A minibinder for a MarR-type protein from Propionibacteriaceae

The starting design is a 74-residue minibinder that lies against a helix-turn-helix MarR-type domain-containing protein from Propionibacteriaceae, whose sequence here may be just one domain. All structures and binding effects described below come from computation, with nothing measured.

Target: MTEDSTVWLDNHWLDDHQQRVWRLWLEVSTTLPAILNRQLSRDSQLSVQDFEVLVRLSETDGGEMRVVALAERMRWERSRLSHHLTRMEKRGLIERRVCCSDGRGAIIHLTNPGMAALRQAAPGHAALVRRIVFGGLNRGHLDELEAFLSRIRQSLAKEDNANPADLS

Starting design: PPRFRRLTPEERRFLYRKLREYYAEIYREDGVDEDLAEMNGELMADLILDRLEGFGSYYGAEEIDALLDFFRRR

Predicted structure:
């Protein structure tokens, strides 16, 4: 008699439909940022990552944030974010200041040119997101999508609490 | 069972260089400033390679082979 190895496979592998949905998810997760990045760059000379940094800074009092906090908010590794911020600083979109209290931290400030770039870019970016992501969806579609994404977000939060990320 | 594949360090360096240049040229054709076009080429290469490596060793084998074949012709 053969041992039942099928139970192991059923418990560990995605079924055919789950695999199709998962591959679509991966494709959308890559394609959407690429399309948004091309539009932002062509129309506003910003990357999607530039835009996200500018938005997050604009949402704070004083237009500033510690690099550590920004990396946590963006879920980026600190050295990758620091490299990107250096390039943004060379373009005048932000400026970096050393934290005076300990001399080791850096605070990122949104400049007037950076705010102007954000304000110029935001309408076209929002219109593209509305058209691509939300175009053709009715309220029922949005309700189901929200419920689905909310359930996944809860599952991700549970995994983070069980295995906290080390961003430092 | 699905075929597992990981990029070798040599394959990763090759794809990074080719993806970076490929997308930088697309941005130059769009009229994007040279510094931003180069930065976008790097960001697109990182985005694609992160996808292939982060979740992709199980699902990414065909895509890895297809990308290598595409760029080896160029």
């Amino acid at each position: 008699m053969t041992e039942d190895s099928t139970v192991w496979l059923d418990n560990h592998w995605l079924d055919d439909h789950q695999q199709r949905v998962w591959r679509l998810w991966l494709e959308v997760s890559t394609t959407l940022p690429a399309i948004l990045n091309r539009q932002l760059s062509r129309d506003s000379q910003l990357s999607v990552q530039d835009f996200e940094v500018l938005v997050r800074l604009s949402e704070t009092d004083g237009g500033e944030m510690r690099v550590v906090a920004l990396a946590e908010r963006m879920r980026w590794e600190r050295s990758r974010l620091s490299h990107h911020l250096t390039r943004m600083e060379k373009r005048g979109l932000i400026e970096r200041r050393v934290c005076c209290s300990d001399g080791r931290g850096a605070i990122i400030h949104l400049t007037n040119p950076g705010m102007a770039a954000l304000r110029q870019a935001a309408p076209g970016h929002a219109a593209l997101v509305r058209r691509i992501v939300f175009g053709g969806l009715n309220r029922g579609h949005l309700d189901e999508l929200e419920a689905f994404l909310s359930r996944i977000r809860q599952s991700l939060a549970k995994e983070d609490n069980a295995n906290p990320a080390d961003l430092s | 069972p699905p075929r597992f594949r990981r990029l070798t360090p040599e394959e990763r360096r090759f794809l990074y260089r080719k993806l970076r240049e490929y997308y930088a040229e697309i941005y130059r054709e769009d009229g994007v400033d040279e510094d931003l076009a180069e930065m976008n080429g790097e960001l697109m290469a990182d985005l694609i390679l992160d996808r292939l490596e982060g979740f992709g060793s199980y699902y990414g084998a065909e895509e890895i082979d297809a990308l290598l074949d595409f760029f080896r012709r160029r």

The binder's second helix does much of the touching: L36 rests on the target's S41, Q45 and L46, N40 hydrogen-bonds to its N37 and S41, and M39 and E42 reach its R87. From the first helix, Y27 and D30 engage the target's N37 and R38. Farther along, the binder's P2, Y58 and Y59 meet the target's N-terminal region. Each trial makes replacements in the incumbent, the best design so far.

Trial 1. M39Q/R51Y changes two residues of the second helix. M39 lies against the target's H84 and R87, while R51 touches its L26 and hydrogen-bonds to its T30. The pair likely makes a tighter binder than the starting design and is carried forward. Q39 keeps the contact with R87 and Y51 the one with L26, though the binder's F55 and Y59 let go of the target's L26 and W22, respectively. An aromatic ring may suit the leucine better than a charged group does, but neither replacement can be credited alone.

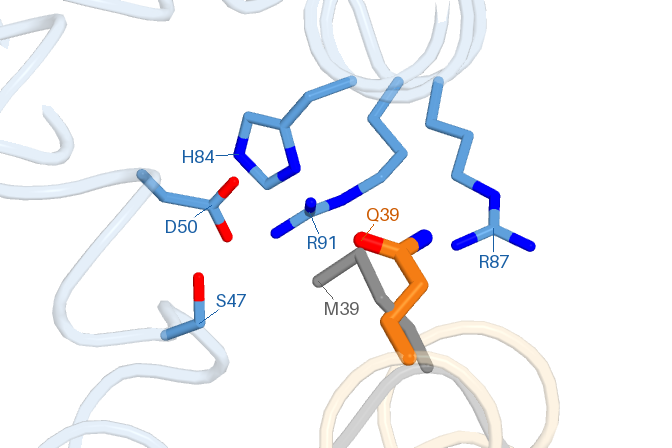
M39Q near the target's S47, H84 and R87, with the old side chain gray, the new one orange and target residues blue. Dashes in these pictures mark polar contacts in a single prediction; the discussion ignores those that don't recur across predictions.

Trial 2. Here M44Q is examined, at a second-helix methionine that rests on the target's A34. Predicted binding is diminished, so M44 stays. Q44 only grazes A34, and the binder's L36, L43 and Y59 each lose a contact, although F55 regains the target's L26. A polar amide probably sits poorly beside an alanine methyl group, which offers no hydrogen bond.

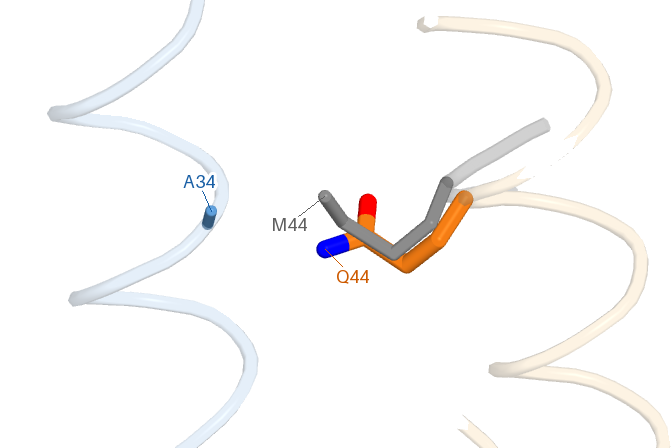
M44Q beside the target's A34.

Trial 3. L43Y replaces a second-helix leucine touching the target's N37 and Q49. The modelled interaction gains strength over the incumbent, and Y43 is kept. The tyrosine holds both contacts and also reaches the target's V48. The larger ring plausibly covers nonpolar surface that leucine leaves open.

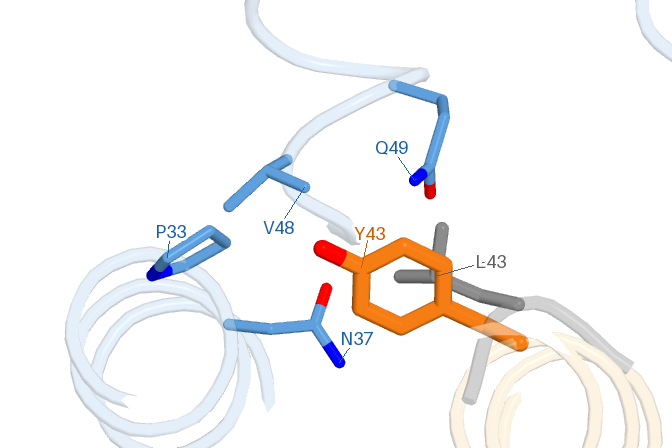
L43Y among the target's P33, N37, V48 and Q49.

Trial 4. R73E reverses a charge in the third helix, where the arginine has no lasting contact with the target. Against the incumbent, binding is predicted to be essentially unchanged, and R73 remains. The glutamate makes no steady contact either, so this charge is probably too remote to matter.

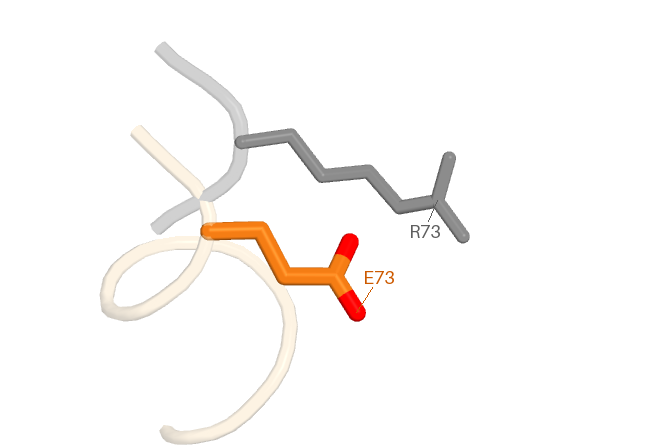
R73E, with no target residue near enough to draw.

Trial 5. E42M replaces the second-helix glutamate that forms a salt bridge with the target's R87. It likely makes the binder neither tighter nor looser, and E42 stays. The methionine finds no steady partner. The bridge thus seems to be worth little, as is common when water competes for both charges.

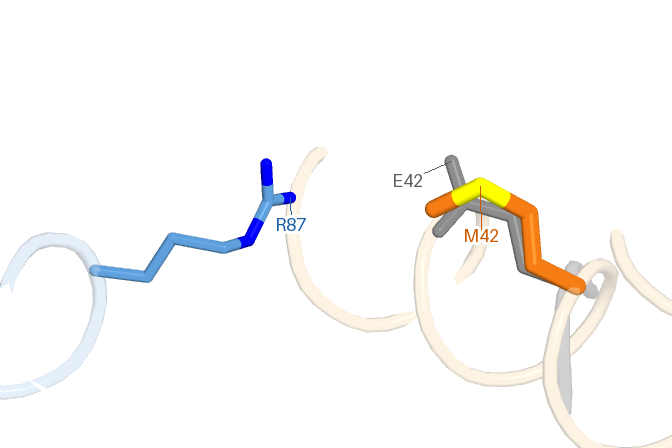
E42M near the target's R87.

Trial 6. Y27F removes the hydroxyl from a first-helix tyrosine that hydrogen-bonds to the target's N37 and leans on its R38 and S41. Binding is expected to be diminished, and the incumbent keeps Y27. The phenylalanine preserves both packing contacts and loses only the hydrogen bond. So clean a comparison suggests that the bond to N37 contributes in its own right.

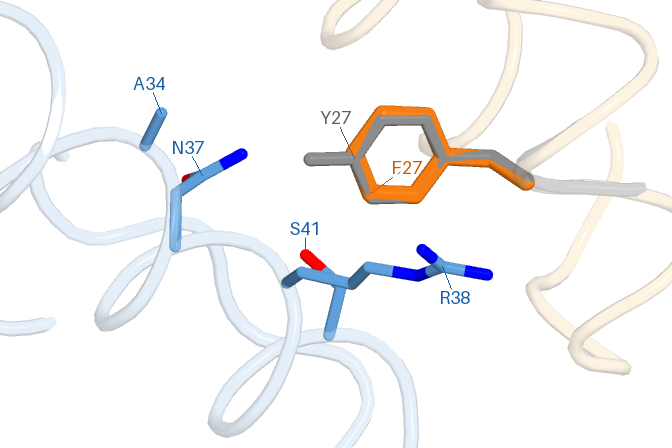
Y27F facing the target's A34, N37, R38 and S41.

Trial 7. Y43S/Y58Q replaces two tyrosines. Y43 covers the target's N37, V48 and Q49, whereas Y58, in the loop after the second helix, has no steady contact in the incumbent. The predicted interaction loses a great deal of strength, and the pair is dropped. S43 scarcely reaches Q49, Q58 touches the target's W13, and the binder's L47 comes off the target's T30. Losing the ring at 43 is a plausible cause, given trial 3, but Q58 may share the blame.

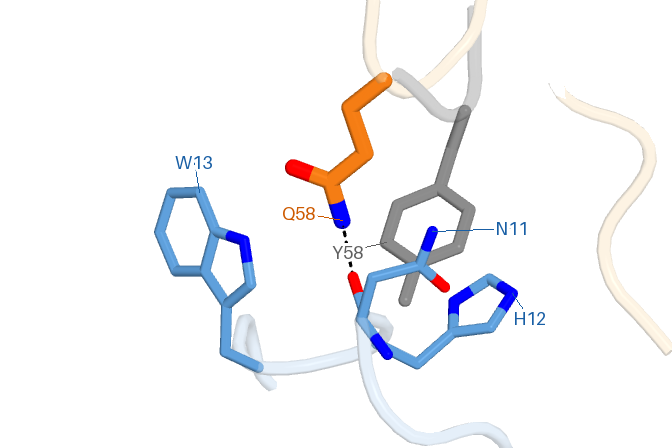
Y58Q near the target's N11, H12 and W13, with the old binder laid onto the new pose.

Trial 8. Q39R puts a positive charge where the glutamine rests against the target's R87. Against the incumbent, it is predicted to leave binding about the same, so Q39 stays. R39 still touches R87, now with like charges close together, and the binder's E42 loses its salt bridge to that residue. The tolerance fits trial 5 and suggests that charge pairing here counts for little.

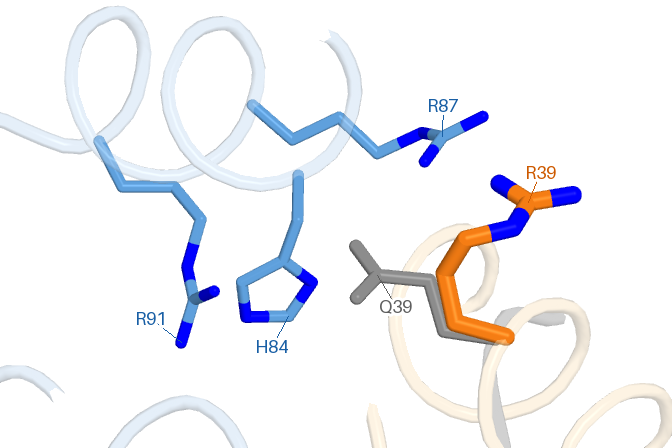
R39 replacing Q39 near the target's H84, R87 and R91.

Trial 9. D30E/Q39W lengthens the first-helix aspartate that pairs with the target's R38 and enlarges the glutamine beside its R87. The combination likely makes a looser binder and is not kept. E30 retains the salt bridge, and W39 spreads over the target's S47, Q49, H84 and R87, so lost contacts do not explain the result. The indole may crowd a polar site, or the longer acid may fit less well.

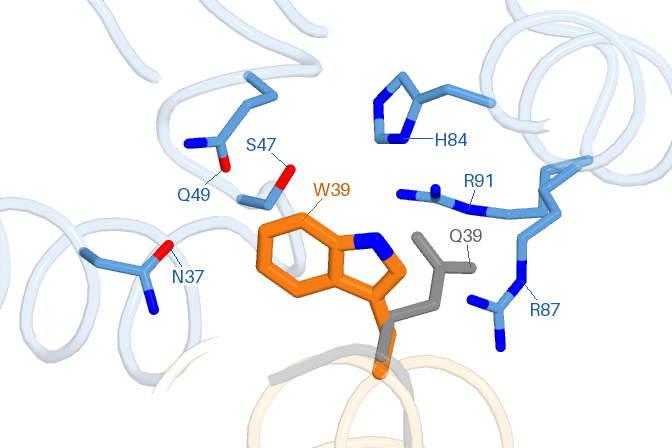
Q39W among the target's S47, Q49, H84 and R87.

Trial 10. Here Q39E is examined, again at the glutamine touching the target's R87. Computed binding is largely unaffected, and Q39 remains. E39 forms a salt bridge with R87 and a hydrogen bond with the target's H84, but also approaches its negatively charged D50. These effects may cancel, or, since arginine fares much the same, the position may simply be insensitive to charge.

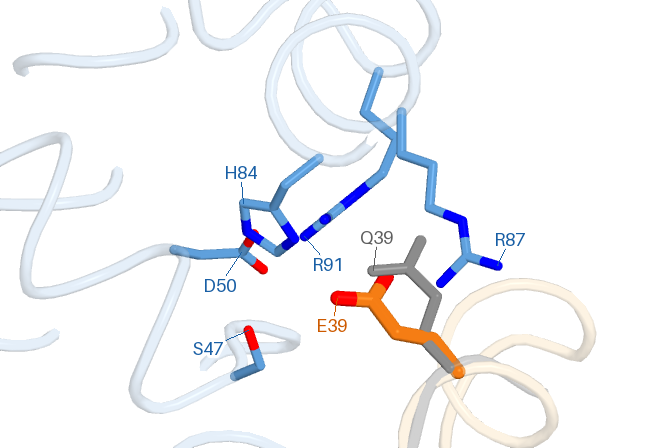
Q39E near the target's D50, H84 and R87.

Trial 11. Y59G strips the side chain from a loop tyrosine that lies against the target's R23. The modelled interaction gains strength over the incumbent, and G59 is carried forward. The glycine hydrogen-bonds to R23 through its backbone. Glycine can adopt backbone angles that other residues find costly, which may let the loop settle more comfortably.

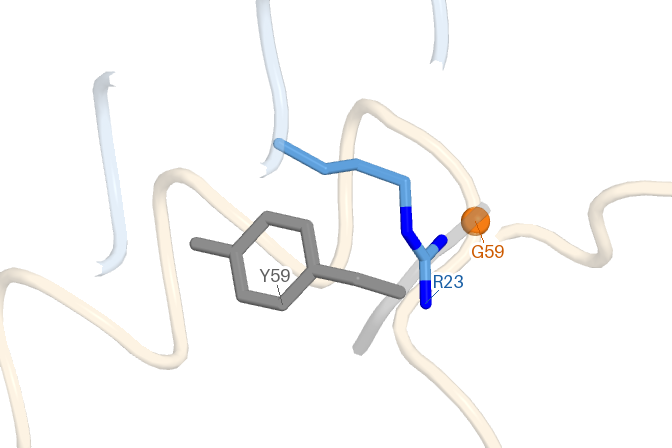
Y59G beside the target's R23, with the old binder laid onto the new pose.

Trial 12. F4V shrinks a phenylalanine in the binder's N-terminal loop that touches the target's L9. Against the incumbent, it is predicted to leave binding much as it was, and F4 stays. The valine makes no steady contact, so the touch on L9 appears dispensable.

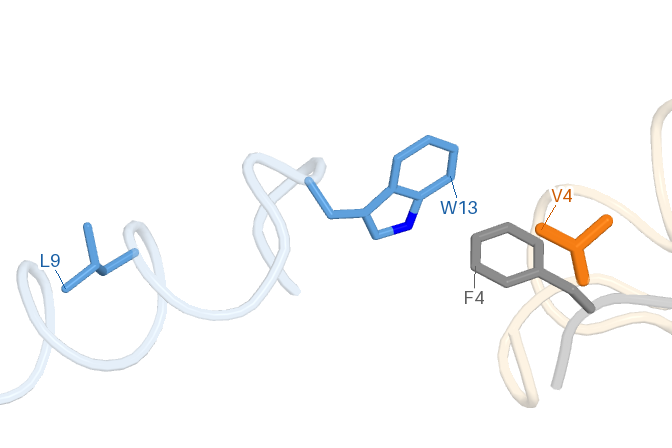
F4V near the target's L9 and W13.

Trial 13. F4Y/F55L changes that same phenylalanine by the target's L9, along with a second-helix one resting on its R23. The pair likely makes a tighter binder and becomes the incumbent. Y4 has no steady contact, while L55 touches both R23 and the target's L26. The binder's Y58 moves from the target's W13 to its L14 and Q19, the binder's P2 picks up W13, and G59 loses its hydrogen bond. Leucine may fit this spot better and let the loop repack, though no trial separates it from Y4.

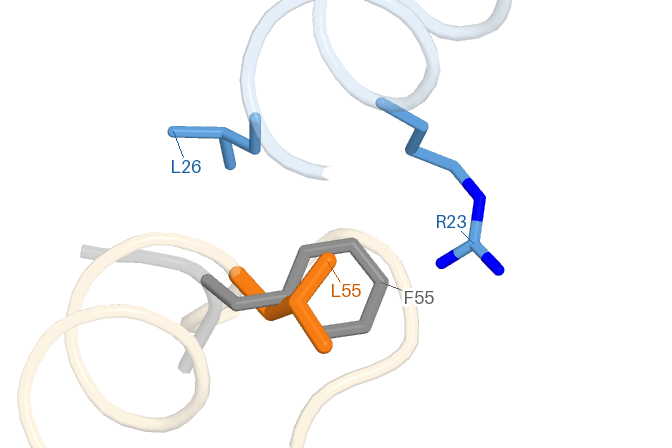
F55L against the target's R23 and L26.

Trial 14. Here D30P/Y58F is examined. D30 pairs with the target's R38 and touches its R42, while Y58 contacts its L14, Q19, W22 and R23, with a backbone hydrogen bond to the last. Predicted binding is greatly diminished, and both replacements are discarded. P30 has no steady contact, F58 keeps only L14 and W22, and the pose shifts. The binder's E29 takes over the bridge to R38, but its Y27 and D33 lose their hydrogen bonds to the target's N37 and Q45. Proline may distort the first helix, although the missing hydroxyl at 58 could also contribute.

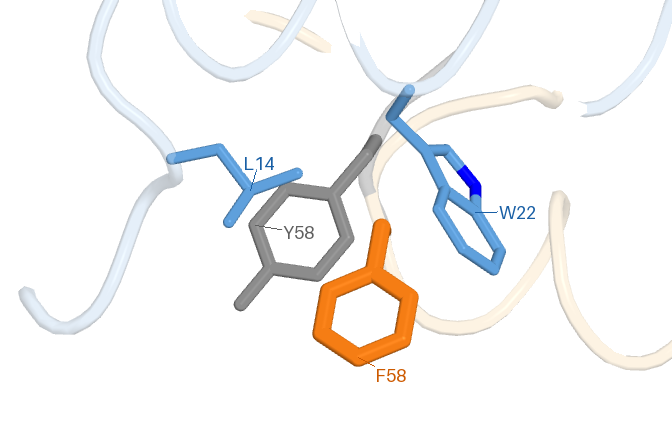
Y58F near the target's L14 and W22, with the old binder laid onto the new pose.

Trial 15. I26K/L36R introduces two positive charges. I26, in the first helix, just brushes the target's R38, while L36 nestles against its S41, Q45, L46 and S47. The computed interaction loses much of its strength against the incumbent, which is retained. K26 has no steady contact, and R36 hydrogen-bonds to the backbone of the target's S41 and S44. The binder's Q39 gains bonds to the target's S47 and Q49, yet Y27 loses its bond to the target's N37, and G31 and D33 lose theirs to its Q45. A long, charged side chain at 36 may disturb this network, though K26 cannot be cleared.

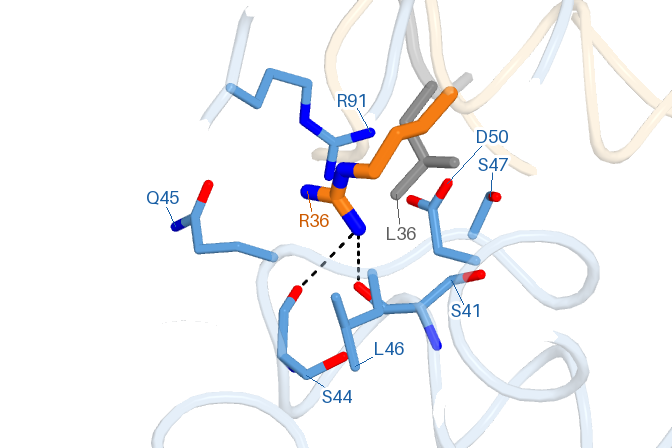
L36R beside the target's S41, S44, Q45, L46 and S47.

Trial 16. P1G replaces the binder's first residue, which touches the target's W8. Against the incumbent, binding is predicted to be about the same, and P1 stays. The glycine has no steady contact, suggesting that this chain end contributes little.

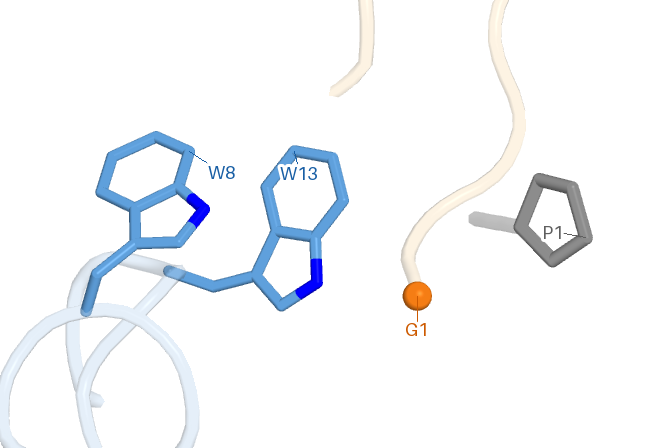
P1G near the target's W8 and W13.

Trial 17. M44V shortens the methionine on the target's A34. It likely makes the binder neither tighter nor looser, so M44 remains. V44 has no steady contact, the binder's L47 leaves the target's T30, and the binder's P1 gains the target's W13. The A34 contact therefore seems optional, and the setback in trial 2 more probably reflects glutamine's polarity.

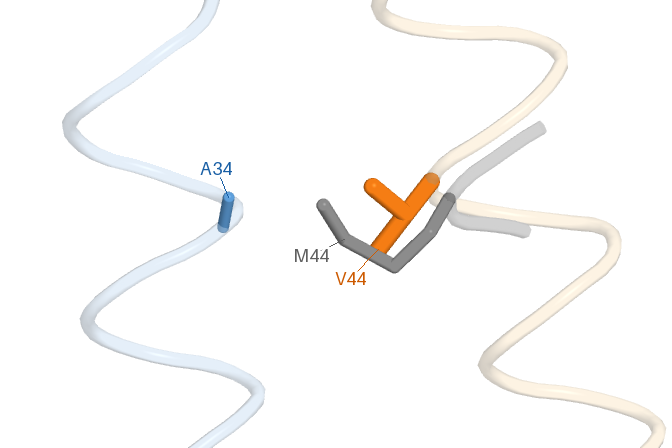
M44V beside the target's A34.

The best design overall comes from trial 13 and carries F4Y/M39Q/L43Y/R51Y/F55L/Y59G. It is predicted to bind far better than the starting design, with a confidently modelled interface.

Final design: PPRYRRLTPEERRFLYRKLREYYAEIYREDGVDEDLAEQNGEYMADLILDYLEGLGSYGGAEEIDALLDFFRRR

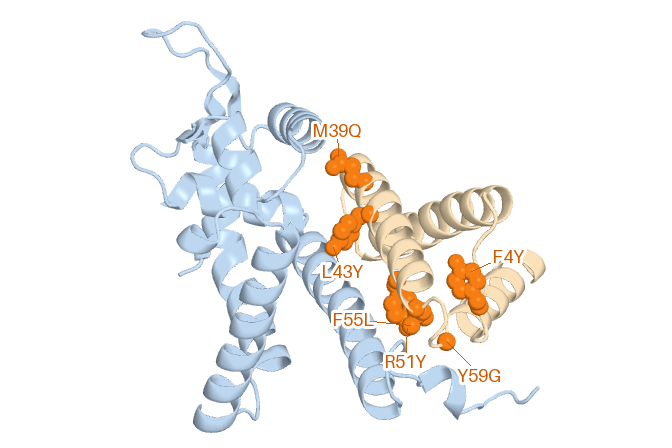
The final complex, with the target pale blue, the binder pale orange and side chains that differ from the start as orange spheres.

For this target, the predictions favor two tyrosines around its N37: one at binder position 27 to hydrogen-bond to it, and one at 43 to extend onto the target's V48. The binder's N40 and its backbone at 31 and 33 complete a hydrogen-bond network with the target's N37, S41 and Q45. Glycine is preferred to tyrosine at 59. Evidence from paired replacements also supports leucine at 36, aspartate at 30 facing the target's R38, tyrosine at 58, and Y51 and L55 over the target's L26.

The predictions favor a nonpolar side chain at 44 and are largely indifferent to charge at 39, 42 and 73, or to the contacts made by 1 and 4. They argue against phenylalanine at 27 and glutamine at 44, and against the pairs Y43S/Y58Q, D30P/Y58F, I26K/L36R and, less severely, D30E/Q39W.